A nanobody on the iron transport protein FeoA, one change at a time

What is the target? It is ferrous iron transport protein A (FeoA) from an Omnitrophica bacterium, and the sequence used here may be one domain of it. FeoA is a small protein associated with bacterial uptake of ferrous iron. The binder is a nanobody, a single antibody domain that reaches its target mainly through three loops, CDR1, CDR2 and CDR3. Every structure and every verdict below comes from computed models; nothing has been tested at the bench.

The target's sequence: MRFRFRGNPVKNTCDNILPLAKLKVGQKGVVAYLQTANRQRLQKIMAMGILPGKTITLLQKFPSYVFQVGLSQFAVDRELAEAIILQDVDRIN
The starting nanobody: QVQLQESGGGLVQAGGSLRLSCAASGNTFSTYAIGWYRQAPGKEREFVAAITSRGSTNYADSVKGRFTISRDNAKNTVYLQMNSLKPEDTAVYYCASGLNLYWGQGTQVTVSS

A model of the two together, with the target as the first chain:
């Protein structure tokens, strides 16, 4: 993209970082890091096969957060969905 | 596997500054995000800041504007610059990687009034 636009210099925040809880339905992102040190929550996240570099797709936000990782779908509460931080979050139509 | 070692903790007066280091060894430093956490006595370990492999950063609200996380890929090291320190910042500080599977042993930061 050219800098000749009538704007200020582009702020390069190209990772597009969001918690899973803040995605729109249908958006996907790549697992980057977690915002929790709670052992029980960490164990749940590992049990879902959530690993660095995996793609997560948000399928539902109400009444609970439903997402897909690989071939599996999981329903989680908001606290867990806030703890999973994604990068490279896609835009959707 | 990743091995993490924190350093740079110590005793400092309120309003002062410290820089913590998290040295990583192993084969995955350049691909993983690294986060800082802290644990005060009697409290749960809490998120402080994180930096992605591409340099994007995030901070807990309690430290935003005072703490700066950075990385030096040549040294496989992540830094936490802590300015305007308050007594409530007193804690053991830990770095973590691999979705918090790997932790350092921690470094004590004590901020006196």
């Amino acid at each position: 993209m050219r800098f000749r636009f009538r704007g200020n210099p582009v702020k390069n925040t190209c990772d597009n970082i969001l918690p899973l809880a803040k995605l729109k339905v249908g958006q996907k992102g790549v697992v980057a890091y977690l915002q929790t040190a709670n052992r029980q929550r960490l164990q749940k996240i590992m049990a879902m096969g959530i690993l660095p570099g995996k793609t997560i797709t948000l399928l539902q936000k109400f009444p609970s957060y439903v997402f897909q990782v690989g071939l599996s779908q999981f329903a989680v509460d908001r606290e867990l969905a806030e703890a999973i931080i994604l990068q490279d979050v896609d835009r959707i139509n | 596997q990743v091995q993490l070692q924190e350093s740079g903790g110590g005793l400092v007066q309120a309003g002062g500054s410290l820089r913590l280091s998290c040295a990583a060894s192993g084969n995955t430093f350049s691909t993983y995000a690294i986060g800082w956490y802290r644990q005060a006595p009697g409290k749960e370990r809490e998120f402080v800041a994180a930096i992605t492999s591409r340099g994007s950063t995030n901070y807990a609200d309690s430290v935003k504007g005072r703490f700066t996380i950075s990385r030096d890929n040549a040294k496989n090291t992540v830094y936490l610059q802590m300015n305007s320190l308050k007594p409530e910042d007193t804690a053991v500080y830990y770095c973590a990687s691999g979705l918090n599977l790997y932790w350092g042993q921690g470094t004590q930061v004590t901020v006196s009034s």

Where does the nanobody sit? Residues are counted one by one along each chain as shown, not by an antibody numbering scheme. The modelled site on the target centers on a strand, Val31 to Leu34, and the loop after it, Gln35 to Ala37. Beside these lie a greasy patch (Leu42, Met46, Ile50, Leu51, Pro52) and an acidic corner formed by Asp15 and Asp88. In the starting design, CDR1 and CDR2 of the binder lie over target Tyr33 and reach the acidic corner, while CDR3 covers the greasy patch. Framework residues Tyr37, Arg45, Phe47 and Trp103 add contacts around Tyr33 and the following loop. This design is the first baseline.

What happens when the binder's CDR2 arginine gives up its charge, Arg54→Asn? The change underperforms the baseline in silico, so Arg54 stays. In the baseline, Arg54 packs against target Asp15 and forms salt bridges with Asp15 and Asp88. Asn54 makes only marginal contact with Thr13, Gln87 and Asp88. The likely reason is charge: asparagine is neutral and cannot pair with the two acids as arginine does.

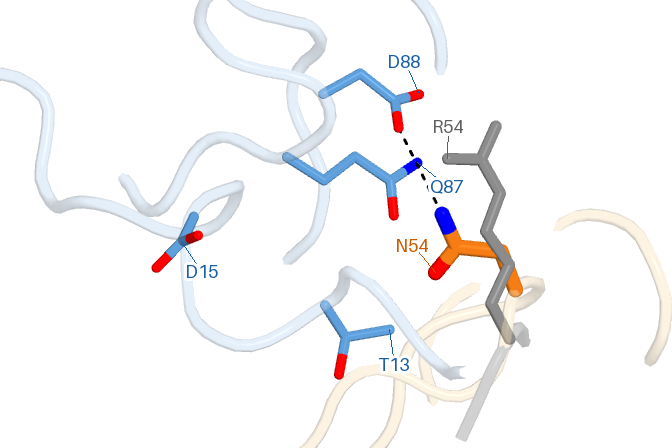
Arg54→Asn in close-up, old side chain gray and new one orange, with target residues Thr13, Asp15, Gln87 and Asp88 in blue. Only one of the repeated predictions is pictured each time, with dashes for its possible hydrogen bonds; the text goes by what most predictions agree on, which may be fewer bonds.

How does the center of CDR3 respond to another oily side chain, Leu99→Met? It performs level with the baseline in silico, and the baseline is kept. Leu99 nestles among target Val31, Tyr33, Leu34, Ile50, Leu51 and Pro52. Met99 keeps Leu34, Leu51 and Pro52 but loses the others. Elsewhere, binder Asn100 gains a hydrogen bond to the backbone of Leu34, while Phe47 lets go of Tyr33 and Arg54 no longer packs on Asp15. Methionine is also hydrophobic, which may be why the predicted cost is so small.

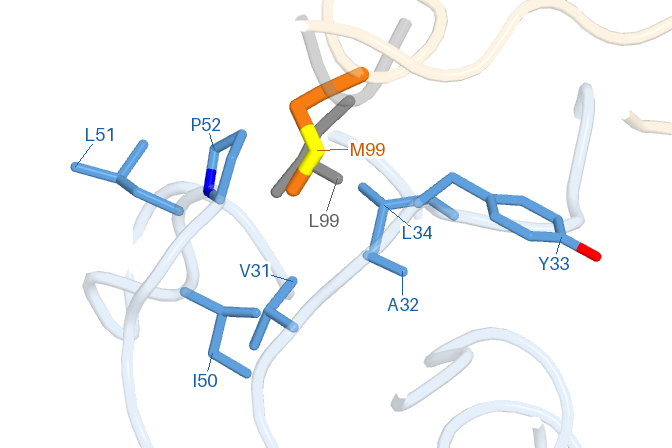
Leu99→Met in close-up, with target residues Val31, Ala32, Tyr33, Leu34, Ile50, Leu51 and Pro52.

Can a large aromatic ring replace a small polar side chain in CDR2, Asn58→Tyr? This step underperforms in silico by a wide margin, and Asn58 remains in the baseline. The asparagine hydrogen-bonds to target Tyr33 and Gln35. With tyrosine, the model does not settle on a trustworthy placement, so there are no new contacts to read. The much greater size of tyrosine may be hard to fit here.

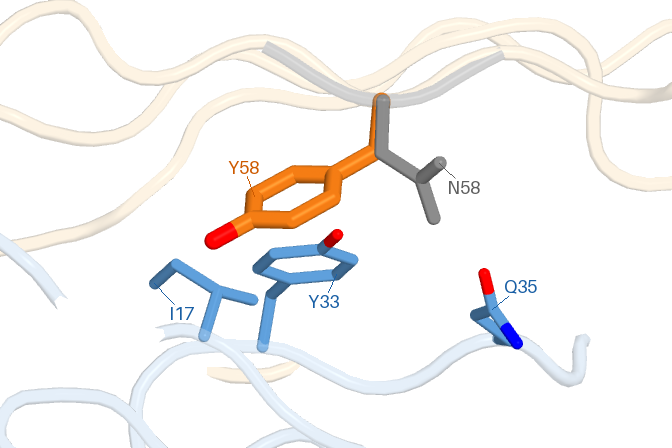
Asn58→Tyr in close-up, the variant laid onto the earlier design's pose, with target residues Ile17, Tyr33 and Gln35.

What does a longer side chain do in CDR1, Ala33→Met? It falls far below the baseline in silico, and Ala33 is retained. This alanine rests against target Tyr33. The methionine version yields no dependable bound arrangement. Size is the plausible culprit, since both side chains are nonpolar and methionine is much longer.

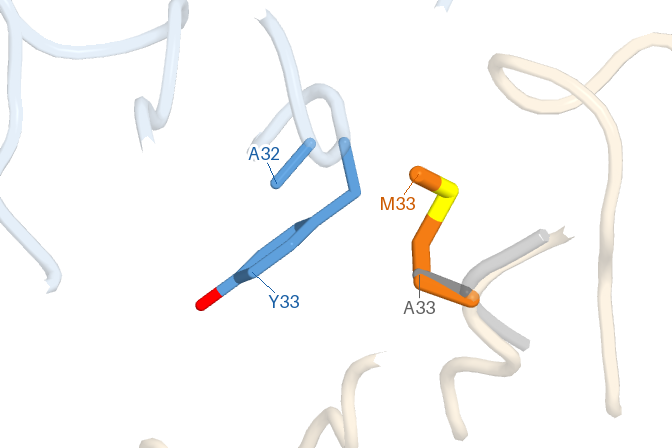
Ala33→Met in close-up, with target residues Ala32 and Tyr33.

What if the glycine just before Leu99 in CDR3 becomes the bulkiest residue of all, Gly98→Trp? The change greatly underperforms in silico, leaving the baseline as it is. Gly98 only grazes target Pro52, so little direct contact is at stake. The tryptophan variant gives no pose worth trusting. A large ring where there was no side chain probably disturbs the loop or crowds the target, though the model cannot say which.

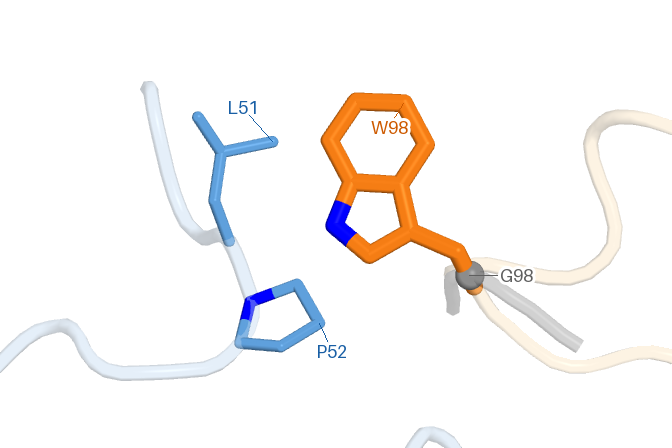
Gly98→Trp in close-up, with target residues Leu51 and Pro52.

And if the neighboring CDR3 asparagine is stripped to a bare glycine, Asn100→Gly? This too underperforms heavily in silico, and Asn100 stays. Its side chain hydrogen-bonds to the backbone of target Thr36 and packs on Leu42. Glycine has no side chain with which to do either, which likely contributes to the loss of a reliable predicted complex.

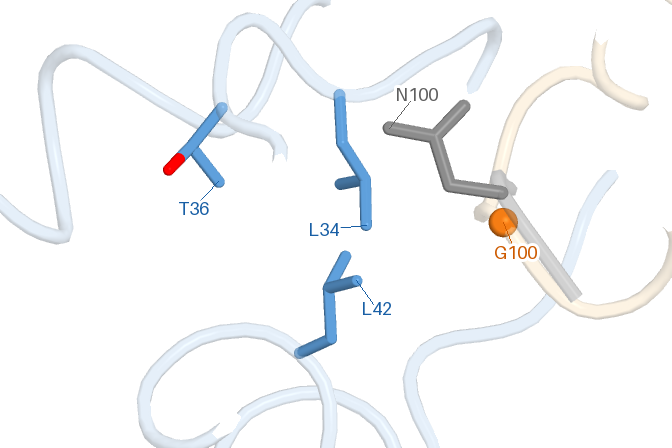
Asn100→Gly in close-up, with target residues Leu34, Thr36 and Leu42.

Does CDR2 have room for a larger oily residue over Tyr33, as in Ala50→Leu? The modelled result is far worse than the baseline, which keeps its alanine. Ala50 packs on target Tyr33, and the leucine design finds no convincing position on the target. As the change adds bulk without altering polarity, tight space is the simplest inference.

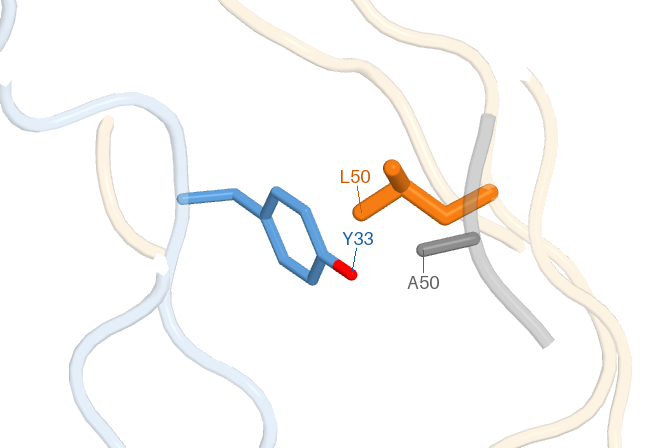
Ala50→Leu in close-up, with target residue Tyr33.

What does swapping one aromatic for a larger one do in CDR1, Tyr32→Trp? It outperforms the baseline in silico, and Trp32 is carried forward into every later step. Both the old tyrosine and the new tryptophan pack on target Pro52, so the listed contacts do not explain the gain. The broader ring of tryptophan may cover the proline better, but that is only an inference.

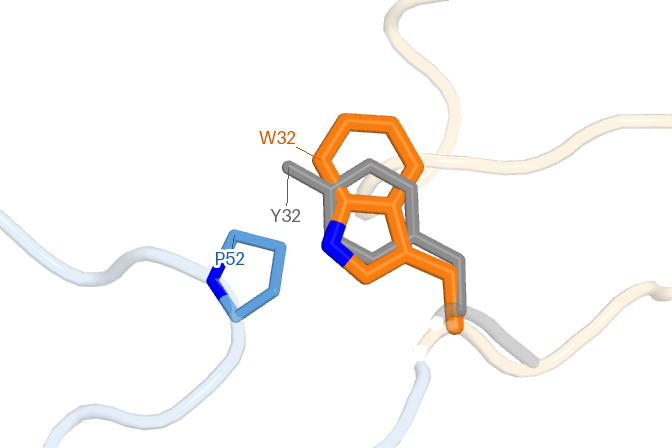
Tyr32→Trp in close-up, with target residue Pro52.

With Trp32 in place, how does the CDR3 glycine take a much smaller addition, Gly98→Thr? It underperforms the new baseline by a large margin in silico, so Gly98 remains. As before, the glycine has only a glancing contact with Pro52, and the variant has no clear bound pose. Tryptophan and threonine differ greatly in size, yet both fare badly, which suggests that this spot suits a residue with no side chain.

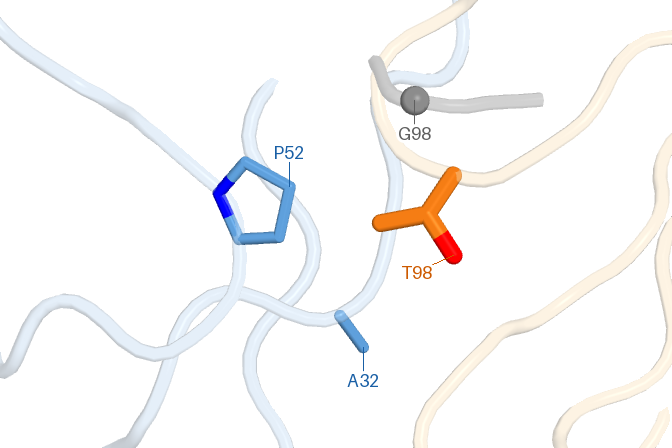
Gly98→Thr in close-up, with target residues Ala32 and Pro52.

What if the oily center of CDR3 turns polar, Leu99→Gln? The prediction drops far below the baseline, and Leu99 is kept. The leucine's contacts with Val31, Tyr33, Leu34, Ile50, Leu51 and Pro52 cannot be traced in the variant, whose placement is uncertain. Methionine held level here while glutamine does not, so polarity in a mostly greasy pocket is the likely problem.

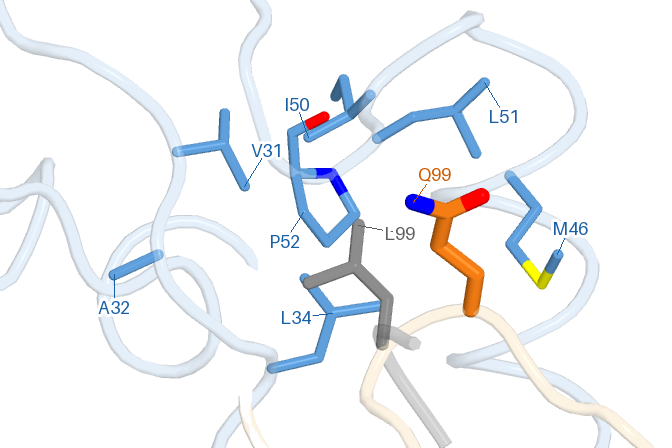
Leu99→Gln in close-up, with target residues Val31, Ala32, Leu34, Met46, Ile50, Leu51 and Pro52.

Two positions along CDR3, can a long charged side chain stand in for an oily one, Leu101→Arg? It outperforms the baseline in silico, and Arg101 is carried forward. Leu101 packs on target Met46. Arg101 keeps that packing and its side chain adds a hydrogen bond to the backbone of Ile50. A long chain with a polar end can plausibly do both jobs.

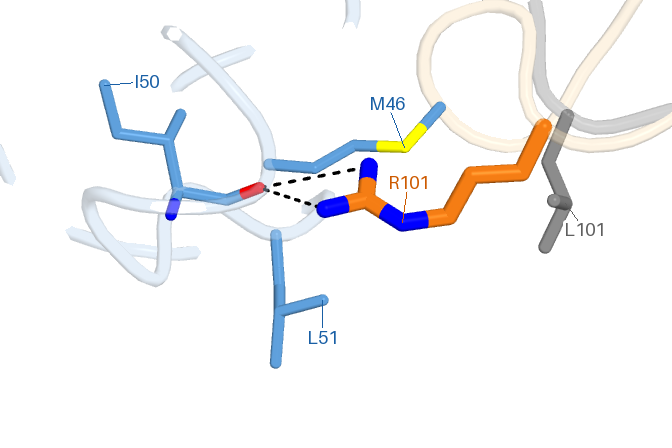
Leu101→Arg in close-up, with target residues Met46, Ile50 and Leu51.

Would a shorter polar residue serve as well in that place, Arg101→Asn? It underperforms by a wide margin in silico, so Arg101 stays. Asn101 merely brushes Met46 and has no hydrogen bond to Ile50, and Trp32 elsewhere loses its packing on Pro52. Asparagine is polar too, so its shorter reach is the likelier shortcoming.

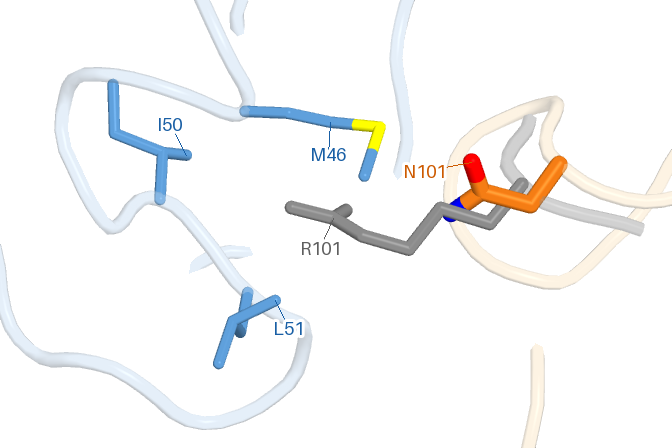
Arg101→Asn in close-up, with target residues Met46, Ile50 and Leu51.

What about reversing the charge there, Arg101→Asp? The outcome is again far worse than the baseline in silico, and Arg101 is kept. The model offers no firm placement, so the arginine's contacts with Met46 and Ile50 have no visible replacement. Aspartate is short as well as negative, and this step cannot separate the two effects.

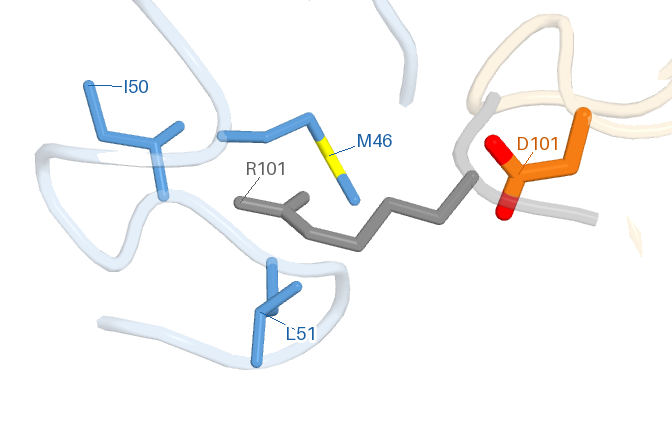
Arg101→Asp in close-up, with target residues Met46, Ile50 and Leu51.

Back in CDR1, how does the alanine over Tyr33 respond to a long, charged residue, Ala33→Arg? It greatly underperforms in silico, and Ala33 remains. No believable complex emerges to show where the arginine would go. Methionine, which is uncharged, fails here in the models too, so size is the reason that fits both.

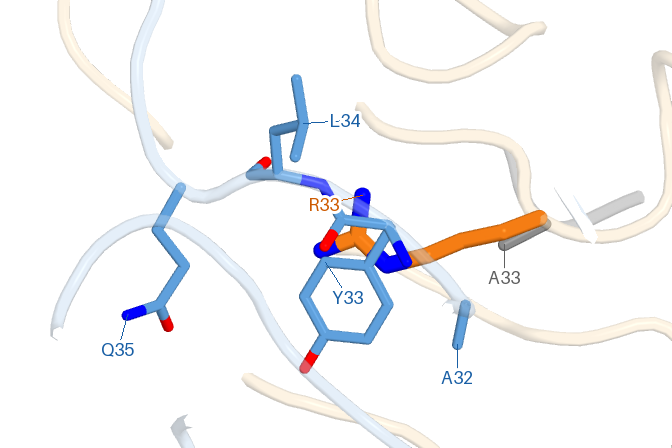
Ala33→Arg in close-up, the variant laid onto the earlier design's pose, with target residues Ala32, Tyr33, Leu34 and Gln35.

And in CDR2, what does the largest aromatic do in place of the polar asparagine, Asn58→Trp? It underperforms in silico, though less severely than tyrosine did against its own baseline, and Asn58 stays. Trp58 packs on target Ile17, Pro19 and Tyr33 and keeps a hydrogen bond to Gln35, but loses the one to Tyr33. Binder Tyr37 also gains packing on Thr36. More contact does not bring a better prediction here; the lost polar pairing may matter, but the contacts leave the result only partly explained.

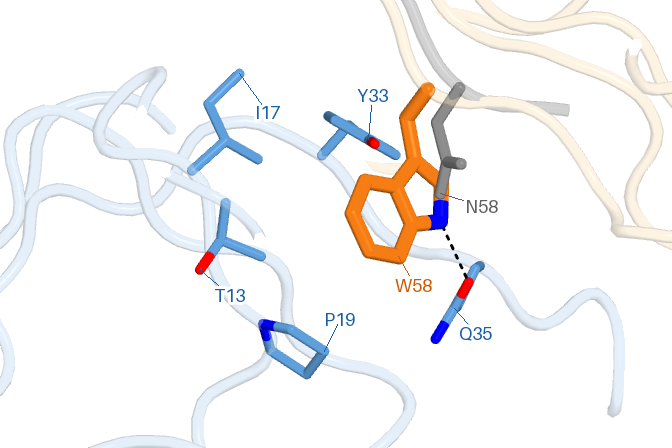
Asn58→Trp in close-up, with target residues Thr13, Ile17, Pro19, Tyr33 and Gln35.

What does a modest enlargement do over Tyr33, Ala50→Val? It outperforms the baseline in silico, and Val50 is carried forward. Like the alanine, Val50 packs on Tyr33. Around it, Tyr37 gains packing on Thr36 and a hydrogen bond to its backbone, while Phe47 gives up its packing on Tyr33 and Asn58 its hydrogen bond there. Valine is smaller than leucine, so a little extra bulk may fit where more does not, though leucine was tried on an earlier baseline.

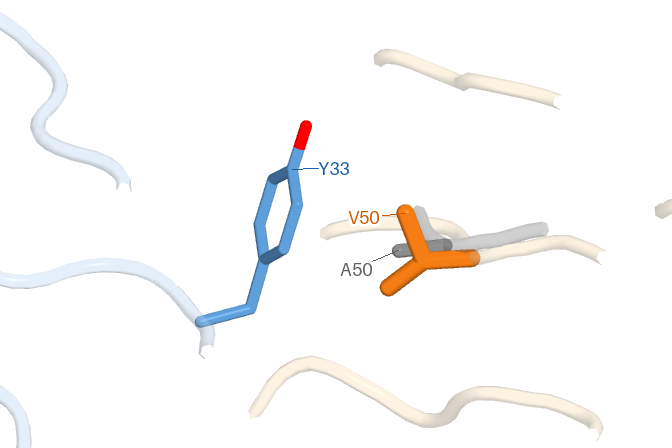
Ala50→Val in close-up, with target residue Tyr33.

Which design stands at the end? It is the start with Tyr32→Trp + Leu101→Arg + Ala50→Val, and it outperforms the start by a wide margin in silico, with a confidently predicted interface.

The final nanobody: QVQLQESGGGLVQAGGSLRLSCAASGNTFSTWAIGWYRQAPGKEREFVAVITSRGSTNYADSVKGRFTISRDNAKNTVYLQMNSLKPEDTAVYYCASGLNRYWGQGTQVTVSS

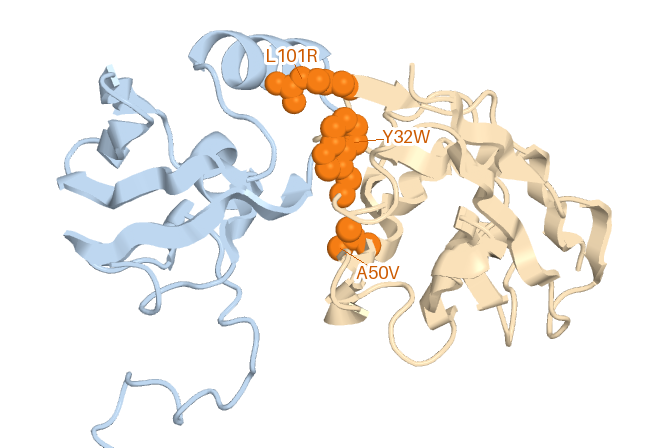
The whole final complex, target in pale blue and binder in pale orange, with the side chains that differ from the start as orange spheres.

What, then, does this target want from a binder? The predictions favor an oily side chain at position 99, set among Val31, Tyr33, Leu34, Ile50, Leu51 and Pro52: leucine or methionine, but not glutamine. At 101 they favor a long side chain that packs on Met46 and reaches the backbone of Ile50; arginine does better than leucine, while asparagine and aspartate do badly. Asn100 is worth keeping for its bond to the backbone of Thr36, and Gly98 is best left bare. At 32, a broad aromatic suits Pro52, with tryptophan preferred to tyrosine. Over Tyr33, small residues are favored: alanine at 33 and valine at 50, with larger ones avoided. Asn58 does better than either aromatic tried. Arg54 answers the acidic pair, Asp15 and Asp88, and a neutral asparagine there is predicted to weaken the design. Whether the final nanobody truly binds remains an open question for experiment.